The target is Cas2 from Pseudomonadota, a CRISPR-associated protein of the family that helps Cas1 add new spacers to CRISPR arrays. The site is a face of its β-sheet, together with a neighbouring helix and several loops.

Target sequence: MANNIFISYDLNTPGQNYNNLIEQIKNLGNWAHVQHSLWHVKSNLNATQIRDALLRHIDKNDNLVVIDTSNNAISWSNVSTAVAQHLNSTWNA

The starting design is a 74-residue minibinder: MSEKERVILMLQRRLAATPKSDRATRRLYRNMIKVLEDNSNAKQAIMTVWLAMRNYFKRKARGEKDDEDEFEWQ

Modelled complex:
Amino acid sequence: MANNIFISYDLNTPGQNYNNLIEQIKNLGNWAHVQHSLWHVKSNLNATQIRDALLRHIDKNDNLVVIDTSNNAISWSNVSTAVAQHLNSTWNA
Amino acid sequence: MSEKERVILMLQRRLAATPKSDRATRRLYRNMIKVLEDNSNAKQAIMTVWLAMRNYFKRKARGEKDDEDEFEWQ
């Protein structure tokens, strides 16, 4: 059964072509481009697998959060300490 | 009233208070309401909305425009 996945990013590299990132998001499954930096996809991959696949297409300054609403799972990279703290406290509370 | 319902009402109030000329911000609020209405997992949906709004307003503060019709699906 495919998972309901939201992909949230903050891309901070001026002039960077992010077409490869977008292509990889669309390749994950049936997709919706909900906001400029928010996507919904149906995927058989878990949140960590999706994060790892997408990290290849962003820079170290770019933020990525992957939310799996089907399995109550979240995975992220390159978020601020305040954001990570909020995610951890909300997720584990 | 559930937490999800409270967040929807807050977004509806923000939408009503947003000038009609600010189409991008109004679209953000409508899209976030839809995320909440379409997802039964309240904690995950609220977190998604928080991140999306955070990213939107960070881009806006940087002077980036979000006024294109990019929204599509398969």

The binder's third helix lies across hydrophobic target residues, including Phe6, Leu38, Val65 and Ile67 in the sheet and Val83, Leu87 and Trp91 in the helix, and ends beside the acidic Asp10. Its second helix meets the target's Phe6 and Gln35, and its tail runs along the target strand from Trp31 to Gln35.

All structures and binding effects described here are inferred by computation, not observed in experiments. Each mutant is compared with the baseline, the best design up to that point, and mutations always refer to the binder.

## Mutant 1: Leu28Phe

Leu28Phe is predicted to bind far worse. In the baseline, this second-helix leucine rests against the target's Gln35. The mutant cannot be placed reliably on the target, so there are no new contacts to read. A rigid ring may fit here less easily than leucine does.

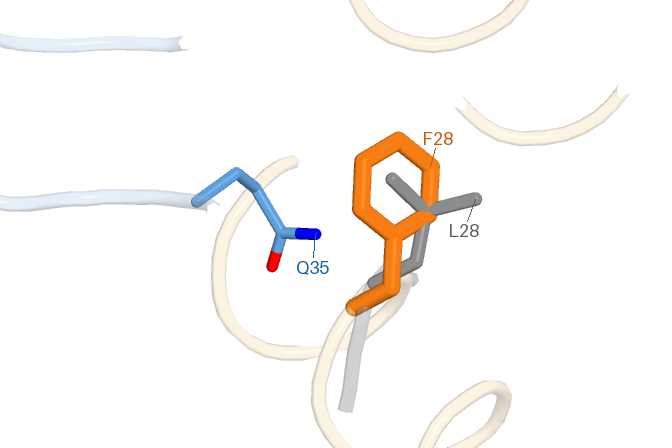
Leu28Phe is overlaid on the earlier pose near Gln35, with the old side chain gray, the new one orange and target residues blue. Each close-up shows one of several predicted models, with close polar atoms joined by dashes; the text follows the consensus of the predictions, so the two can differ.

## Mutant 2: Phe71Asn and Gln74Met

Together, Phe71Asn and Gln74Met are predicted to be very harmful. Both sit in the tail, where Phe71 touches the target's Gln35, and Gln74 lies against the target's Trp31 and pairs with its backbone. No trustworthy pose emerges. Methionine could in principle keep that backbone bond, and the contacts do not show which mutation is responsible.

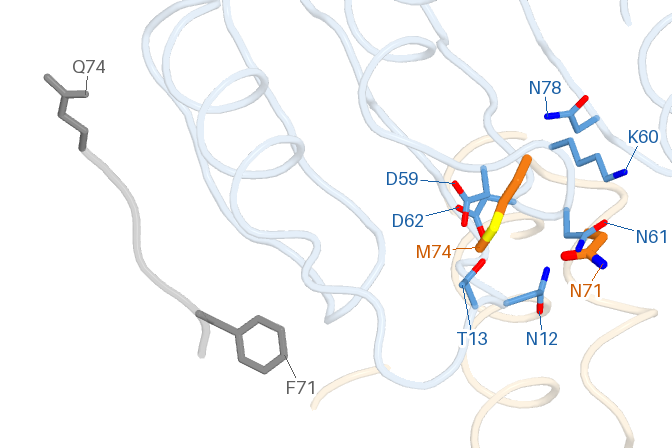
Phe71Asn and Gln74Met are overlaid on the earlier pose, with the target's Asn12, Thr13, Asp59 to Asp62 and Asn78 drawn.

## Mutant 3: Thr48Val and Trp73Tyr

The mutant carrying Thr48Val and Trp73Tyr is predicted to bind better, and it becomes the baseline. Thr48, in the third helix, sits against the target's Phe6 and Leu38. Valine keeps these neighbours and also reaches Ile67. It has threonine's shape with a methyl in place of the hydroxyl, which plausibly suits this nonpolar patch.

In the tail, Trp73 rested on the target's Ala32, whereas Tyr73 only grazes Trp31. The binder's Lys43 also gains a hydrogen bond to the backbone of the target's Ala93. Valine offers the readier explanation, but neither mutation is tested alone.

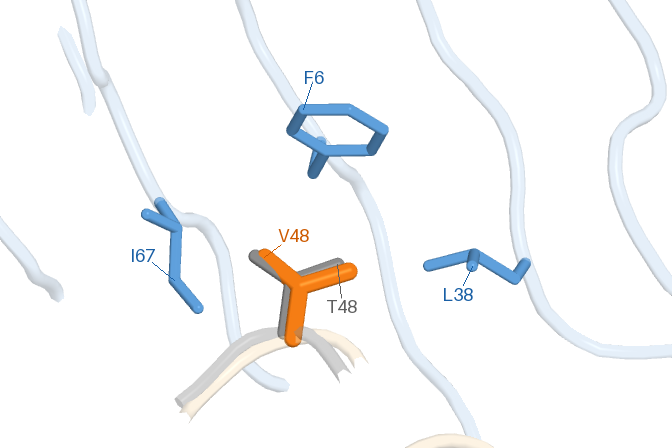
Thr48Val is shown with the target's Phe6, Leu38 and Ile67.

## Mutant 4: Asn31Pro and Gln74Leu

Predicted binding is much worse with Asn31Pro and Gln74Leu. Asn31 hydrogen-bonds to the target's Gln35 and the backbone of Val34, while Gln74 leans on the target's Trp31. The mutant has no dependable pose. Proline cannot donate hydrogen bonds and could distort the second helix, though the leucine may contribute too.

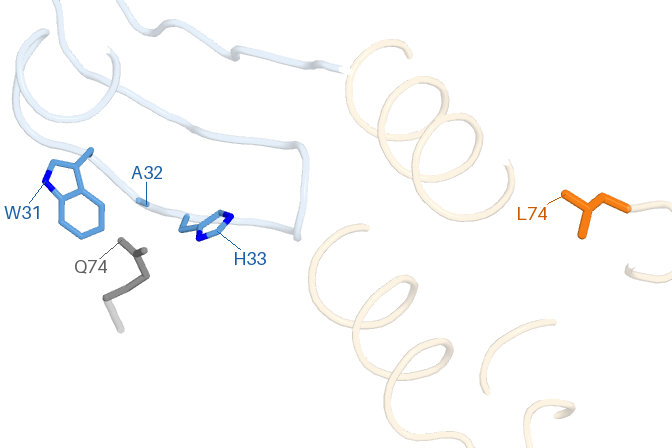
Gln74Leu is overlaid on the earlier pose beside the target's Trp31, Ala32 and His33.

## Mutant 5: Tyr56Arg and Phe71Leu

Combining Tyr56Arg with Phe71Leu is predicted to be harmful. Tyr56, in the third helix, only brushes the target's Gln35, and arginine finds no lasting partner. Leu71 settles against the target's His33 and Gln35, where Phe71 had just a faint touch on His33. Elsewhere, the binder's Lys43 loses its bond to the target's Ala93, and Ala52 leaves the target's Leu38. With other contacts gained, these shifts do not clearly explain the decline.

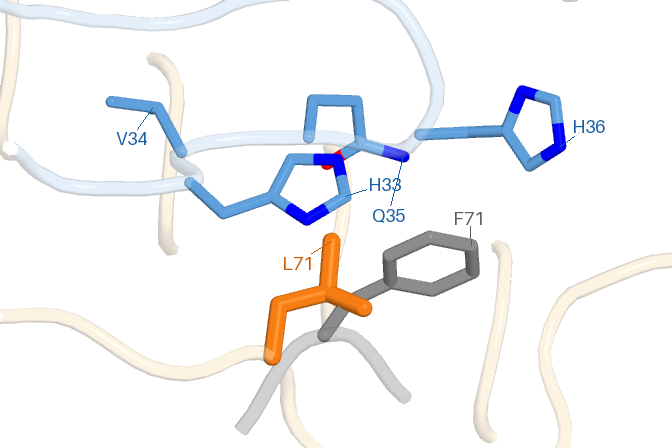
Phe71Leu is shown with the target's His33, Val34, Gln35 and His36.

## Mutant 6: Leu28Glu and Arg59Asn

With Leu28Glu and Arg59Asn, the design is predicted to bind far worse. Leu28 normally meets the target's Gln35, and Arg59, late in the third helix, lies along the target's His36 and hydrogen-bonds to it. The mutant's placement is unresolved. Glutamate puts a charge where a nonpolar group sat, and asparagine has much less reach than arginine, so either could be costly.

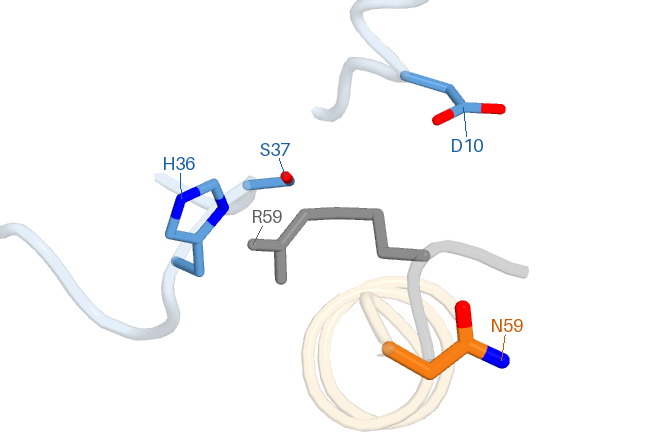
Arg59Asn is overlaid on the earlier pose near the target's Asp10, His36 and Ser37.

## Mutant 7: Leu28Phe

Leu28Phe, now made on the baseline containing Val48 and Tyr73, is predicted to bind worse. This time there is a pose, and the ring touches the target's Gln35 just as leucine does. The binder's Ala52 loses the target's Leu38, while Met47 gains the target's Trp91. The ring finds no new partner and may shift how the helices sit.

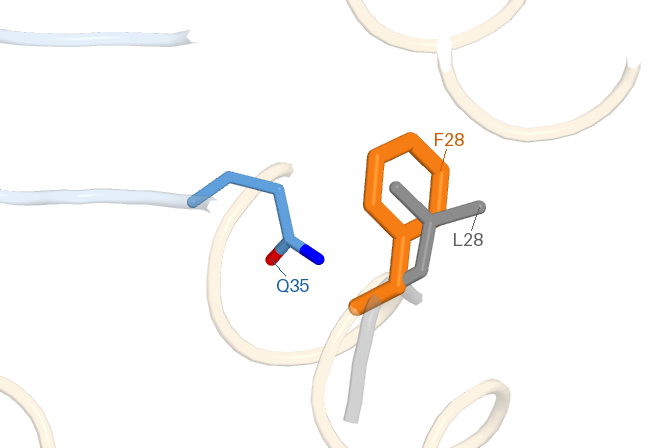
Leu28Phe is shown beside the target's Gln35.

## Mutant 8: Val35Ala

On its own, Val35Ala is predicted to be very harmful. This second-helix valine makes only light contact with the target's Phe6, Val34 and Leu38, yet the alanine mutant has no reliable pose. Valine may fill space between the binder's helices and the sheet, so a faint contact does not make a residue dispensable.

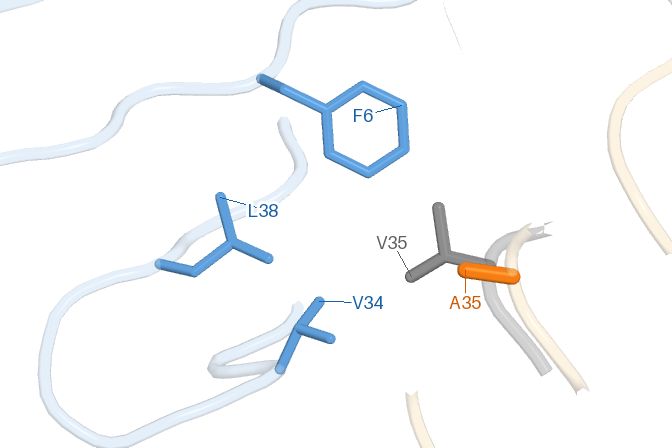
Val35Ala is shown with the target's Phe6, Val34 and Leu38.

## Mutant 9: Leu51Ala and Arg59Gln

The pair Leu51Ala and Arg59Gln is predicted to bind much worse. Leu51, midway along the third helix, covers the target's Ser8 and Val65, whereas alanine scarcely reaches Ser8. Gln59 gives up arginine's contact with the target's His36 and hydrogen-bonds to Asp10 and Ser37 instead. The binder's Trp50 also loses the target's Val83. The new polar bonds may not make up for a central cavity and a lost charge, but the two effects cannot be separated.

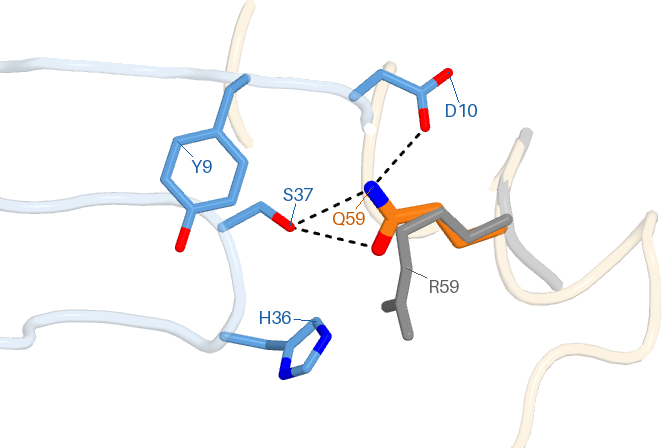
Arg59Gln is shown with the target's Tyr9, Asp10, His36 and Ser37.

## Mutant 10: Gln44Val and Gln74Asn

Gln44Val with Gln74Asn is predicted to be harmless, with no clear gain, so the baseline stays. Early in the third helix, Val44 keeps glutamine's contacts with the target's Thr69 and Trp91 but loses the hydrogen bond to Asn72. Asn74 stays against the target's Trp31, adds bonds to its backbone and touches Asn30. Gains and losses may cancel, or these bonds may matter little.

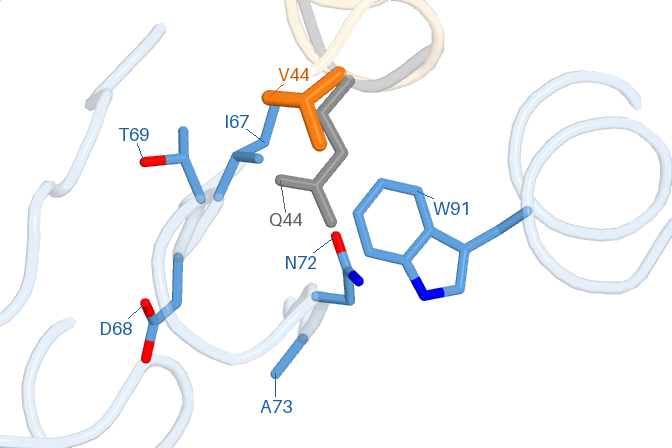
Gln44Val is shown with the target's Ile67, Asp68, Thr69, Asn72, Ala73 and Trp91.

## Mutant 11: Arg59Phe and Arg62Tyr

Introducing Arg59Phe and Arg62Tyr is predicted to do great harm to binding. Arg59 engages the target's His36, while Arg62 forms a salt bridge with the target's Asp10 and a hydrogen bond to Asn12. No credible pose remains. Neutral rings cannot replace a salt bridge, which suggests that this polar end of the site prefers positive charge.

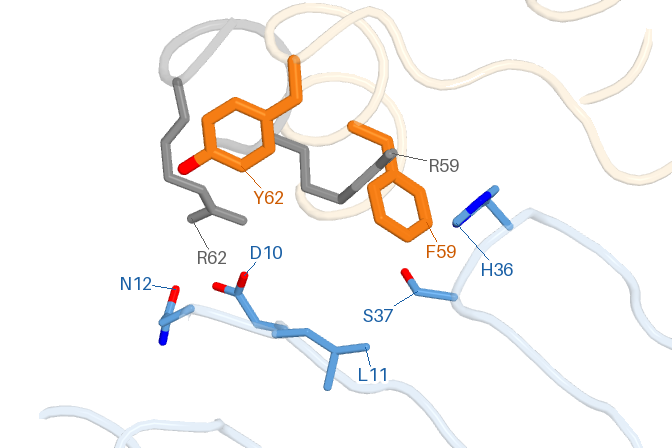
Arg59Phe and Arg62Tyr are shown with the target's Asp10, Leu11, Asn12, His36 and Ser37.

## Mutant 12: Val48Phe and Phe71Tyr

A design with Val48Phe and Phe71Tyr is predicted to bind far worse, and its position on the target is uncertain. Val48 nestles among the target's Phe6, Leu38 and Ile67, while Phe71 only skims the target's His33. Crowding at position 48 seems likelier than trouble from a hydroxyl on the tail, though this pair cannot prove it.

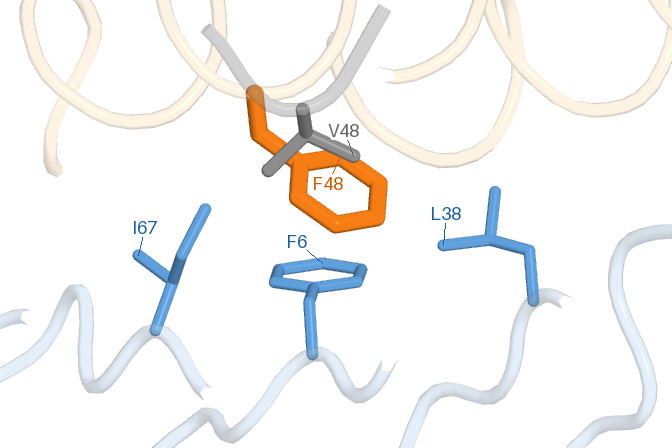
Val48Phe is shown with the target's Phe6, Leu38 and Ile67.

## Mutant 13: Val48Tyr and Leu51Tyr

Val48Tyr plus Leu51Tyr is predicted to be severely harmful, leaving no convincing pose. The original side chains point into the sheet, Val48 toward the target's Phe6, Leu38 and Ile67, and Leu51 toward Ser8 and Val65. Bulky rings with polar tips probably keep the helix from lying flat.

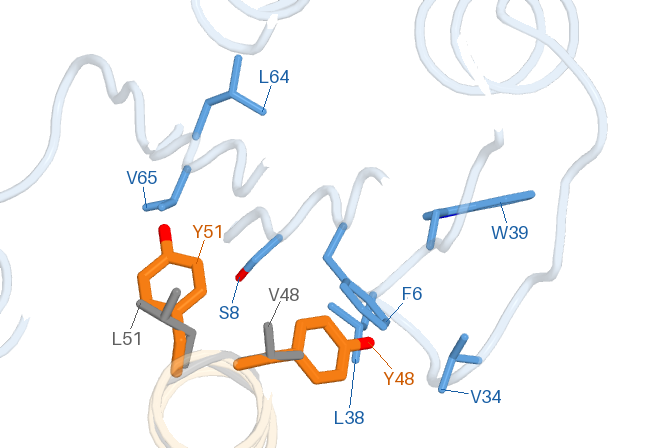
Val48Tyr and Leu51Tyr are overlaid on the earlier pose among target residues including Phe6, Ser8, Leu38 and Val65.

## Mutant 14: Met47Ile

Met47Ile is predicted to be helpful and is carried forward. This third-helix methionine touches the target's Ile67, Leu87 and Thr90. Isoleucine keeps Thr90, lets go of Ile67 and Leu87, and meets Trp91. The gain belongs to this single mutation, perhaps because a compact, less flexible side chain fits the target's helix well. Reaching Trp91 is unlikely to be the whole reason, since methionine does so in some less favorable mutants.

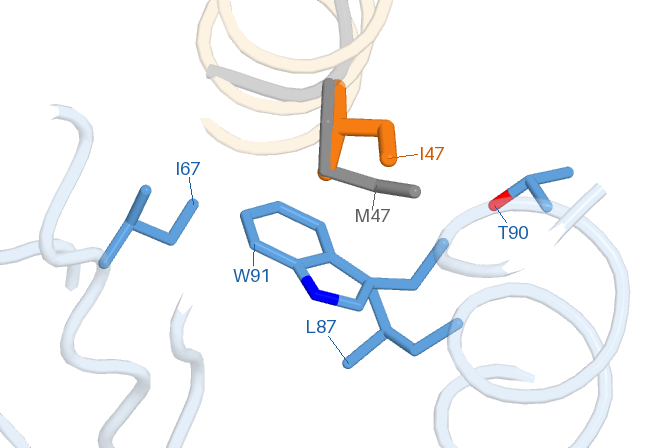
Met47Ile is shown with the target's Ile67, Leu87, Thr90 and Trp91.

## Mutant 15: Gln44Ala and Phe71Tyr

With Gln44Ala and Phe71Tyr, the design is predicted to bind better, and both mutations enter the baseline. Ala44 still touches the target's Thr69 and Trp91. Glutamine's bond to the target's Asn72 disappears, but the binder's Asn41 now bonds to Asn72 and to the backbone of Thr69. The smaller residue may let this corner close up.

Tyr71 extends phenylalanine's contact with the target's His33 to Val34, Gln35 and His36. Either mutation could account for the gain. Tyrosine's acceptance here also points toward Val48Phe as the problem in mutant 12.

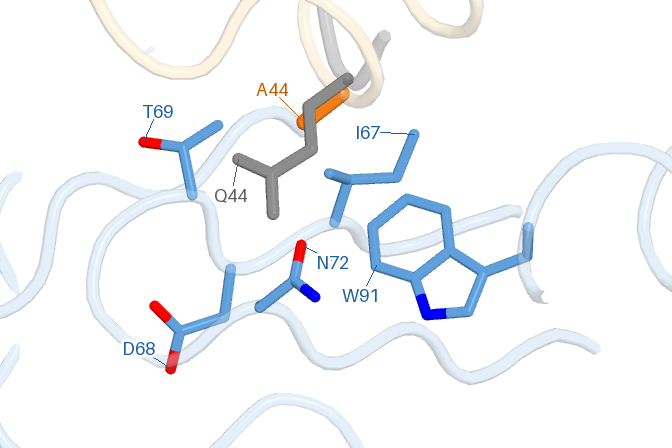
Gln44Ala is shown with the target's Ile67, Asp68, Thr69, Asn72 and Trp91.

## Mutant 16: Lys65Glu and Tyr71Leu

Predicted binding is about the same with Lys65Glu and Tyr71Leu, and neither is kept. Position 65, in the loop after the third helix, has no persistent target contact with either charge. Of tyrosine's target neighbours, Leu71 retains only Val34, apparently at little cost. That hints that Tyr56Arg was the liability in mutant 5, although the baseline differed.

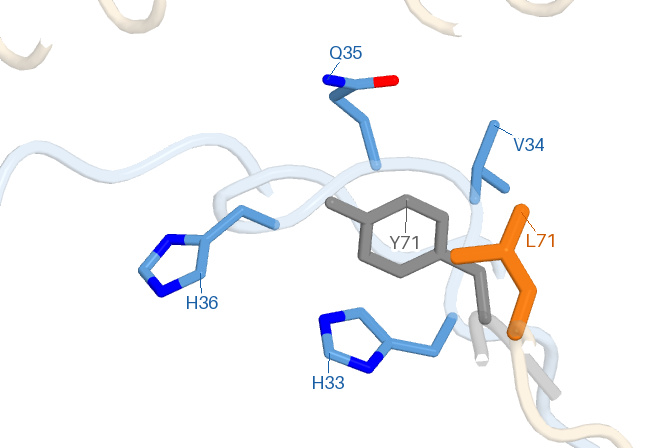
Tyr71Leu is shown with the target's His33, Val34, Gln35 and His36.

## Mutant 17: Leu28Met and Leu51Val

Leu28Met and Leu51Val together are predicted to be harmless, leaving the baseline unchanged. Methionine preserves the contact with the target's Gln35, and valine keeps Val65 while losing Ser8. The binder's Met32 and Trp50 pick up the target's Gln35 and Leu87, respectively. Both positions seem to accept a similar nonaromatic, hydrophobic side chain.

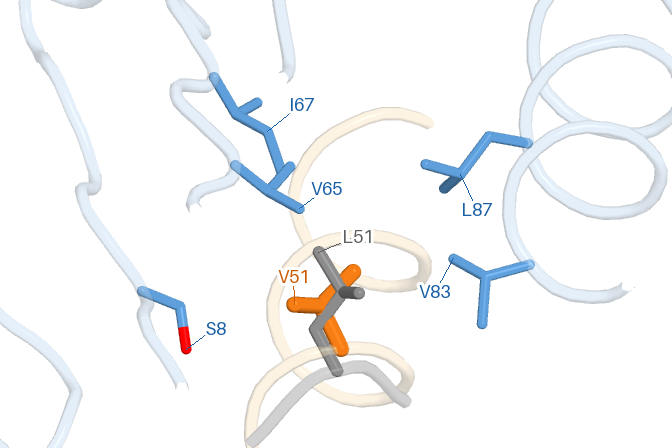
Leu51Val is shown with the target's Ser8, Val65, Ile67, Val83 and Leu87.

## Mutant 18: Tyr71Glu

Tyr71Glu is predicted to make no real difference and is not adopted. Tyrosine spreads across the target from His33 to His36, whereas glutamate only brushes His33 and Val34. The ring's broad contact therefore seems to add little, which indirectly favors Gln44Ala as the source of the gain in mutant 15.

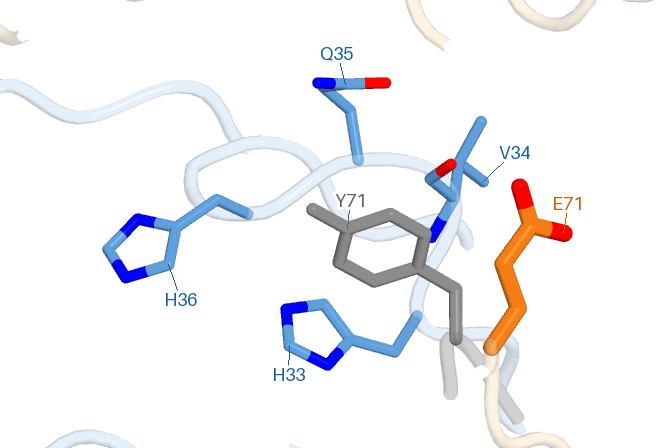
Tyr71Glu is shown with the target's His33, Val34, Gln35 and His36.

## Mutant 19: Asn39Phe and Asn55Phe

The combination of Asn39Phe and Asn55Phe is predicted to bind worse. In the loop before the third helix, Phe39 keeps asparagine's contact with the target's Phe6 and adds His40. Within that helix, Asn55 hydrogen-bonds to the target's Ser8 and the backbone of Tyr9. Phe55 presses against these residues, Asp10 and Asn63, but cannot make those bonds. Covering polar groups without satisfying them is a plausible cost, though Phe39 may share the blame.

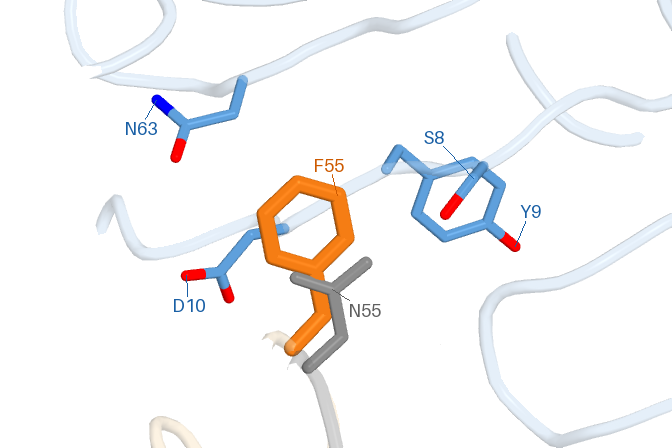
Asn55Phe is shown with the target's Ser8, Tyr9, Asp10 and Asn63.

## The resulting design

The best design is mutant 15, which carries Gln44Ala, Met47Ile, Thr48Val, Phe71Tyr and Trp73Tyr. It is predicted to bind far better than the start, with a confidently modelled interface.

Final sequence: MSEKERVILMLQRRLAATPKSDRATRRLYRNMIKVLEDNSNAKAAIIVVWLAMRNYFKRKARGEKDDEDEYEYQ

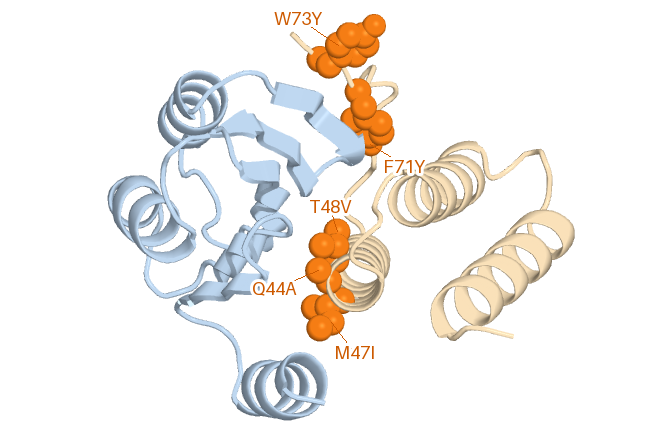
The whole final complex is shown with the target pale blue, the binder pale orange and side chains that differ from the start as orange spheres.

## What the target wants

The predictions favor compact hydrophobic side chains along the binder's third helix: alanine at 44 and isoleucine at 47 beside the target's Trp91, valine at 48 among Phe6, Leu38 and Ile67, and leucine or valine at 51 over Val65. On the second helix, they favor valine at 35 and leucine or methionine at 28.

Around this core, the favored design keeps its polar partners. The binder's Asn31 bonds to the target's Val34 and Gln35, Asn41 to Thr69 and Asn72, and Asn55 to Ser8 and Tyr9. Its Lys58 and Arg62 pair with the target's Asp10, and Arg59 with His36. The tail follows the target's Trp31 and His33 through backbone bonds, and position 71 tolerates varied side chains in this design.

The predictions argue against phenylalanine at binder position 28 and alanine at 35. On the less certain evidence of paired mutations, they also disfavor aromatic rings at 48, 51 or 55, alanine at 51, proline at 31, and removing the arginines at 59 and 62.